Editing a minibinder against an archaeal homing endonuclease domain

Target sequence: VVGYYLAEGYARESKSVYQLSFSMAEKEVREDLKRALREAFGDGFGIYERGGKVTVGSRILYLLFTEVLKAGKNAYSKRVPSLVFTLPREAVAEMLKAYFEGDGSALKSVPRVVAYSVNKALLEDIETLLLAKFGI

Starting binder sequence: QRPRIIFDASTGRIVYSDEDGARLFRFLRSNPAVRRVIDEMGREFDLSRYGFSSSDPRKERGFLFFLLVRLILALFGPNYEFEIRN

The target was the DOD-type homing endonuclease domain of the DNA polymerase II large subunit from Thermococcus kodakarensis. The site was largely helical and hydrophobic. The 86-residue binder laid helix 1 against target Leu83, Thr86 and Pro88, helix 2 along target Arg59 to Val68, and helix 3 across a surface including target Val1, Phe41 and Leu64.

All structures and outcomes here were computed, and none came from an assay. Below, residues belong to the binder unless marked as the target's, and the current lead means the best design so far.

Step 1. A variant with valine in place of Asp20, leucine in place of Phe45, isoleucine in place of Glu60 and valine in place of Ile72 was predicted to engage the target about as strongly as the start. Val20 still touched target Pro88, and Ile60 made no lasting contact. Leu45 lost target Ile60, and Val72 lost target Leu83. The start remained the current lead.

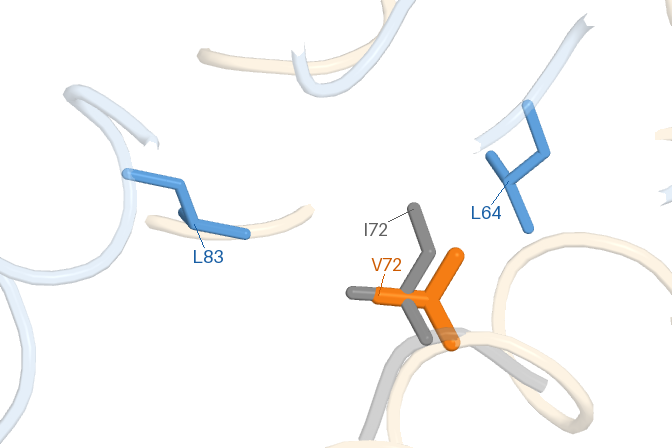
Valine (orange) in place of Ile72 (gray), with target Leu64 and Leu83 (blue). Here and below, any dashes link polar atoms that lie close in one sampled model; only those that persist from model to model count as bonds in the text.

Step 2. According to the model, asparagine in place of Arg23 with methionine in place of Tyr80 likely diminished binding greatly. The old residues had rested on target Thr86 and Pro88, respectively. The variant could not be placed reliably, so its contacts offered no explanation. Both edits were dropped.

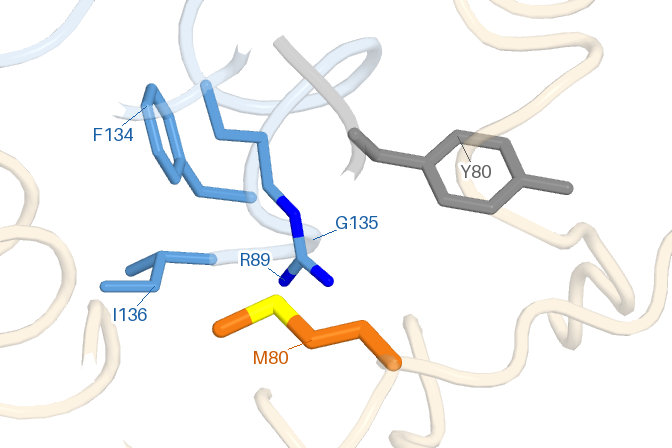
Methionine in place of Tyr80, with the old binder overlaid on the new pose and target Arg89, Phe134, Gly135 and Ile136 drawn.

Step 3. The sequence containing lysine in place of Ala74 was predicted to bind more tightly. Alanine had only grazed target Ala36, whereas lysine settled against target Ala40, as did neighboring Leu75. Lysine's longer reach plausibly helped in this setting, and the variant became the current lead.

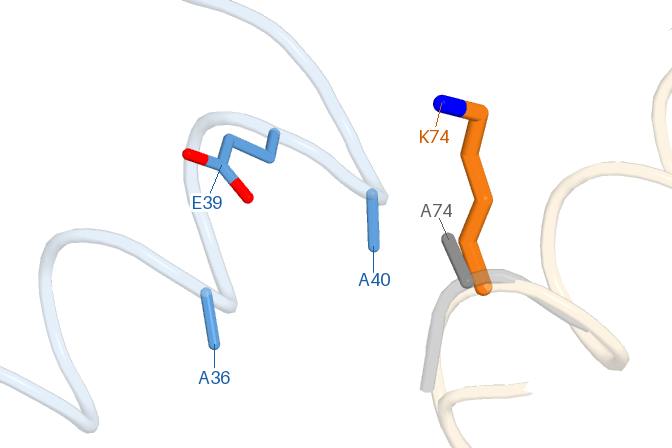
Lysine in place of Ala74, with target Ala36, Glu39 and Ala40.

Step 4. In simulations, the variant with aspartate in place of Arg23 and threonine in place of Ser55 was predicted to bind more favorably than the current lead. Asp23 lay against target Thr86, which arginine had only brushed in that lead. Loop position 55 made no stable contact either way. Both edits were kept, their separate effects unknown.

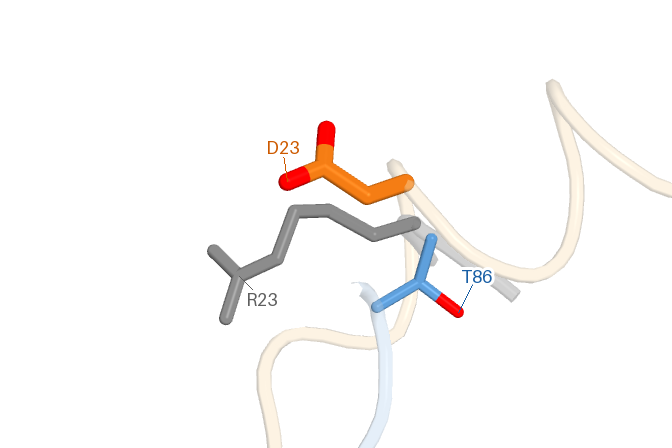
Aspartate in place of Arg23, with target Thr86.

Step 5. A variant with threonine in place of Asp20, serine in place of Asn31, tyrosine in place of Gly42 and leucine in place of Pro78 was predicted to engage the target more strongly. Asp20 and Pro78 had lacked lasting contacts in the current lead. Now Thr20 met target Pro88, and loop residue Leu78 covered target Pro88 and Ala91, a nonpolar patch suited to leucine. That packing may have outweighed losing Asn31's hydrogen bond to the backbone of target Val68. Position 42 stayed off the interface. All four edits were carried forward.

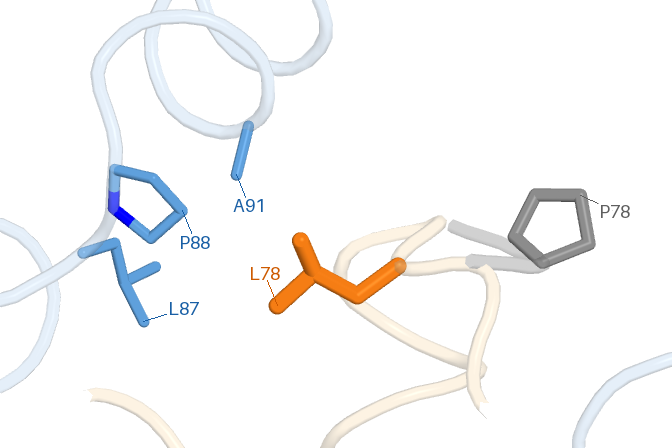
Leucine in place of Pro78, with the old binder overlaid on the new pose and target Leu87, Pro88 and Ala91 drawn.

Step 6. Arginine in place of Asp23, valine in place of Leu24, valine in place of Ile72 and alanine in place of Lys74 together had little effect on modelled binding. Arg23 hydrogen-bonded to the backbone of target Thr86, while Val24 nearly lost target Leu83. Val72 kept target Leu64, and position 74 traded target Ala40 for target Ala36. Gains and losses may have cancelled, and the current lead stood.

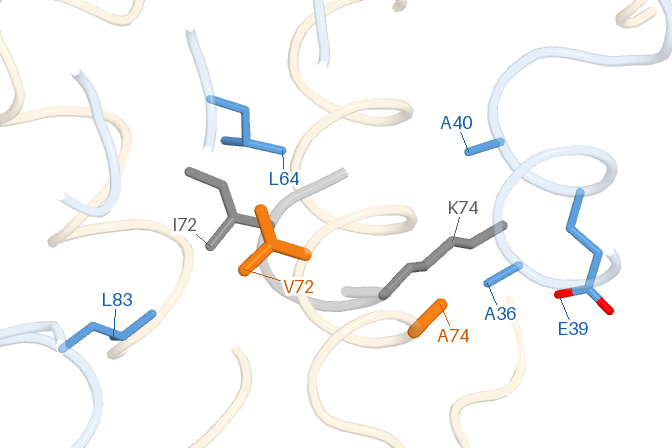
Valine in place of Ile72 and alanine in place of Lys74, with target Ala36, Glu39, Ala40, Leu64 and Leu83.

Step 7. The sequence containing asparagine in place of Asp23 and alanine in place of Lys74 was predicted to bind about as tightly as the current lead. Asparagine preserved the contact with target Thr86, suggesting that this contact needed no charge. Ala74 scarcely reached target Ala40, though new packing elsewhere, including Phe27 against target Leu69, may have compensated. Neither edit was kept.

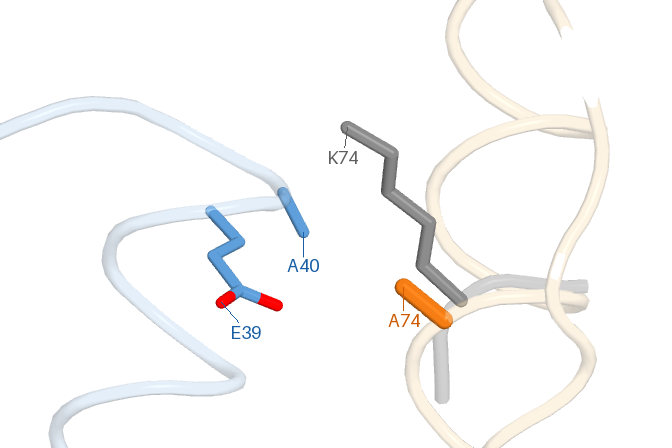
Alanine in place of Lys74, with target Glu39 and Ala40.

Step 8. In simulations, the variant with serine in place of Asp23 and glycine in place of Leu78 was predicted to bind far less favorably. Serine still met target Thr86, but glycine lost target Pro88 and hardly reached target Ala91. Glycine has no side chain and makes loops more flexible, so it was the likelier cause, although it was not tested alone. Both edits were discarded.

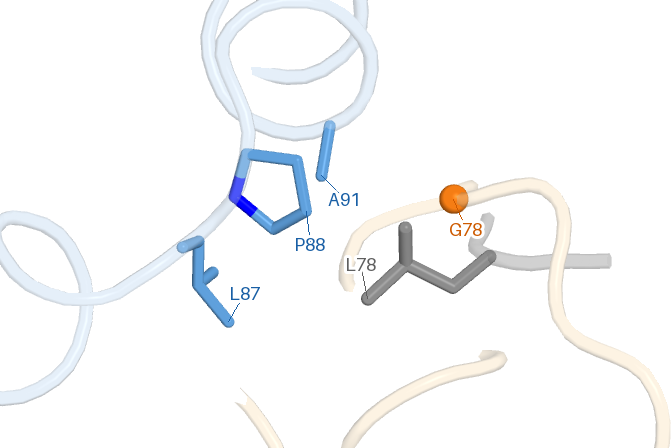
Glycine in place of Leu78, with target Leu87, Pro88 and Ala91.

Step 9. The variant with serine in place of Phe27 was predicted to engage the target far less strongly. From helix 1, the ring had spanned target Val68 and Leu83, while small, polar serine held neither. New backbone hydrogen bonds elsewhere apparently could not replace that hydrophobic bridge, and Phe27 stayed.

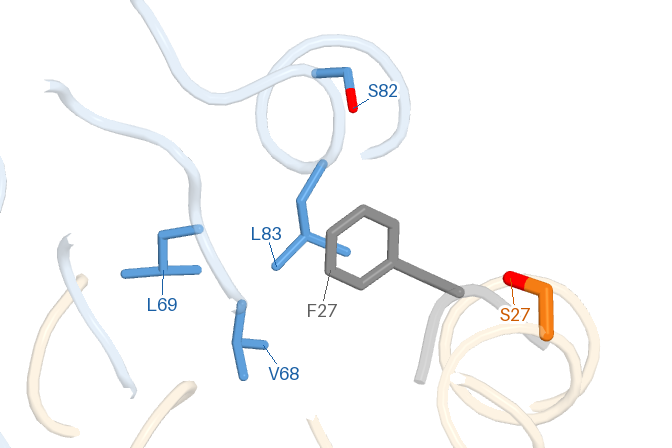
Serine in place of Phe27, with target Val68, Leu69, Ser82 and Leu83.

Step 10. According to the model, alanine in place of Phe27 likely diminished binding greatly. It too lost target Val68 and Leu83, and was dropped. Because alanine is nonpolar, these two steps pointed to the missing bulk of the ring as the problem, more than to serine's polarity.

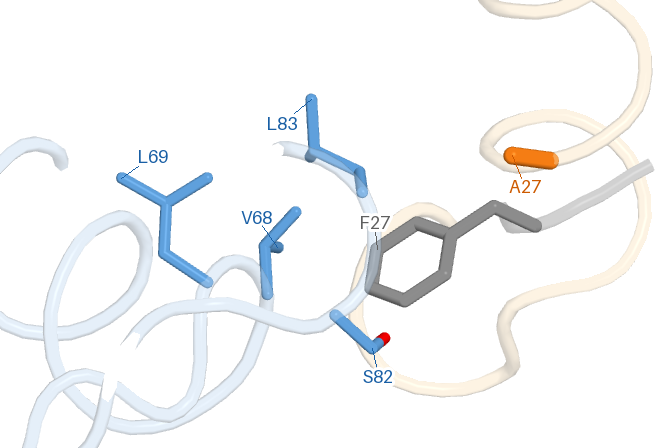
Alanine in place of Phe27, with target Val68, Leu69, Ser82 and Leu83.

Step 11. The sequence containing valine in place of Phe45 was predicted to bind more tightly. This loop position switched from target Ile60 to target Phe41. Nearby, Arg49 and Tyr50 gained hydrogen bonds to the backbone of target Arg38 and Glu39, respectively. The smaller side chain may have let the loop settle closer. This variant became the current lead.

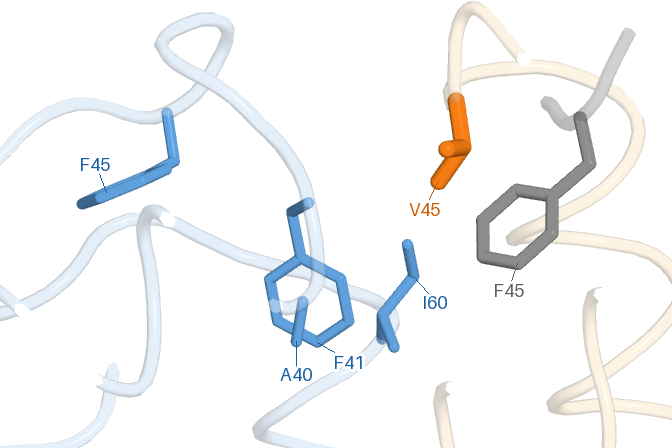
Valine in place of binder Phe45, with the target's Ala40, Phe41, Phe45 and Ile60.

Step 12. In simulations, the variant with phenylalanine in place of Leu71 was predicted to bind about as favorably as the current lead. The ring kept leucine's contacts with target Ala36, Ala40 and Phe41 and added target Leu37, Leu61 and Leu64. Further along helix 3, however, Lys74 lost target Ala36 and Leu75 lost its backbone hydrogen bond to target Val1. The extra bulk seemed to cost as much as it gave, and leucine stayed.

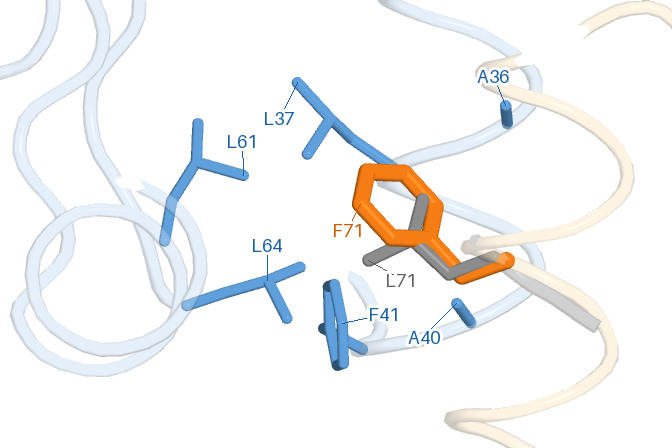
Phenylalanine in place of Leu71, with target Ala36, Leu37, Ala40, Phe41, Leu61 and Leu64.

Step 13. The variant with alanine in place of Lys74 was predicted to engage the target about as strongly as the current lead. It gave up a salt bridge to target Glu39 and most of the contact with target Ala36. Salt bridges can contribute little because pairing charges means stripping water from them, and Leu71's new contact with target Leu64 may also have compensated. Lysine was retained.

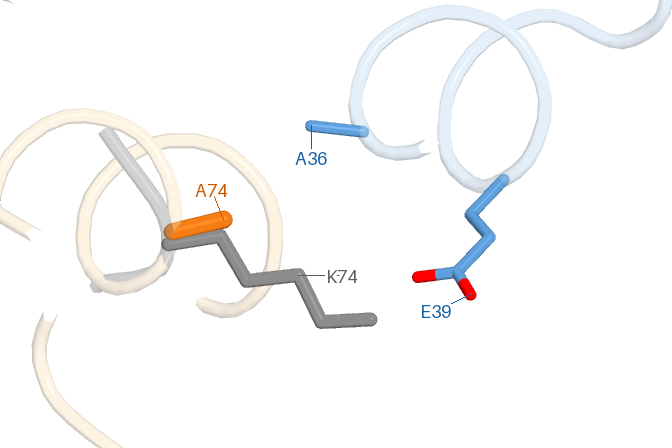
Alanine in place of Lys74, with target Ala36 and Glu39.

Step 14. According to the model, glutamate in place of Arg35 with alanine in place of Leu78 likely weakened binding sharply. Position 35, in helix 2, had no lasting contact before or after. Ala78 only skimmed target Ala91, and both it and Thr20 lost target Pro88. As in step 8, shortening Leu78 was the likelier cause, though the charge reversal could not be excluded. Neither edit was kept.

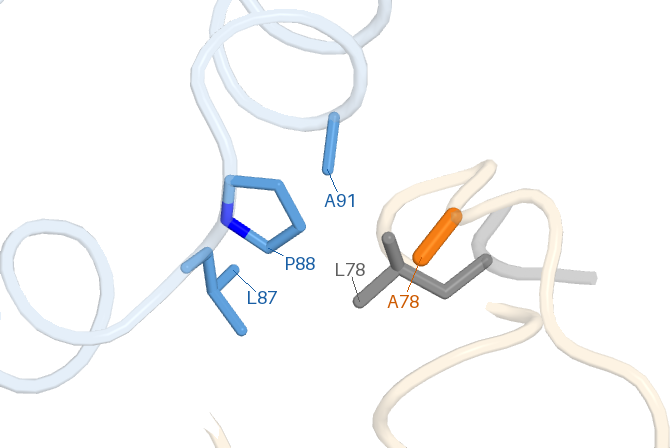
Alanine in place of Leu78, with target Leu87, Pro88 and Ala91.

Step 15. The sequence containing tyrosine in place of Glu40 and methionine in place of Leu67 was predicted to bind far more loosely. In helix 2, tyrosine replaced the salt bridge to target Arg59 with a hydrogen bond and traded target Ile60 for target Leu63. In helix 3, methionine lost leucine's faint contacts with target Glu39 and Ala40. Losing the charge pair may have mattered most, but the edits were not separated. Both were dropped.

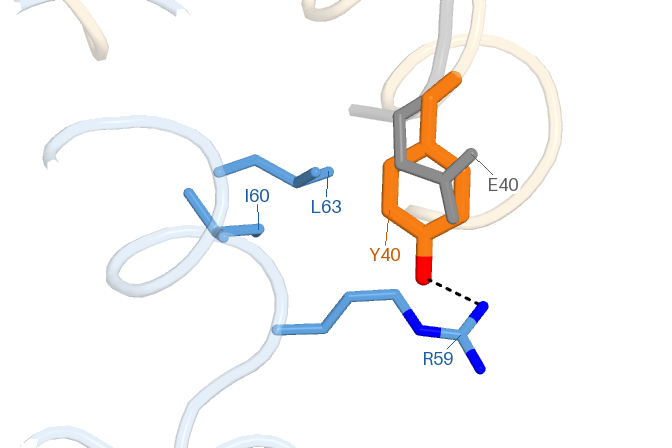
Tyrosine in place of Glu40, with the old binder overlaid on the new pose and target Arg59, Ile60 and Leu63 drawn.

The best design came from step 11. It carried Thr20, Asp23, Ser31, Tyr42, Val45, Thr55, Lys74 and Leu78, had a confidently modelled interface, and was predicted to bind far better than the start.

Final binder sequence: QRPRIIFDASTGRIVYSDETGADLFRFLRSSPAVRRVIDEMYREVDLSRYGFSSTDPRKERGFLFFLLVRLILKLFGLNYEFEIRN

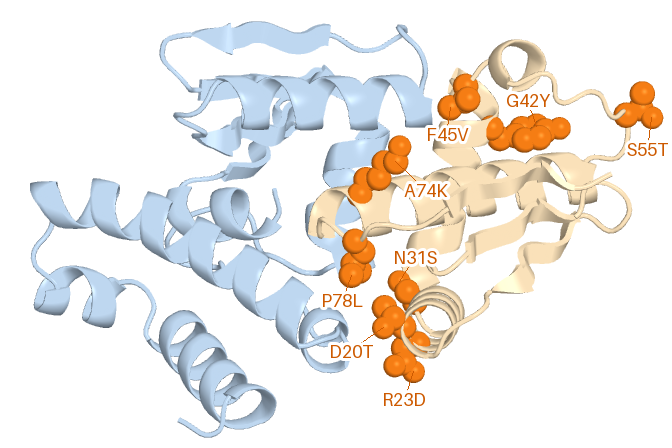
The final complex, with the target pale blue, the binder pale orange and side chains that differ from the start as orange spheres.

Against this target, the predictions favored a large hydrophobic side chain at position 27, bridging target Val68 and Leu83, and compact valine at 45, against target Phe41. On evidence from combined edits, they also favored leucine at 78, over target Pro88 and Ala91, and glutamate at 40, opposite target Arg59. Leu71, Ile72, Leu75 and Phe76 formed the nonpolar face of helix 3, though the last two were never varied. Position 23 accepted several polar residues, 71 tolerated phenylalanine, and lysine at 74 helped early but was later dispensable. The predictions argued chiefly against shrinking Phe27 and, less directly, against shortening Leu78 or giving up the charge of Glu40.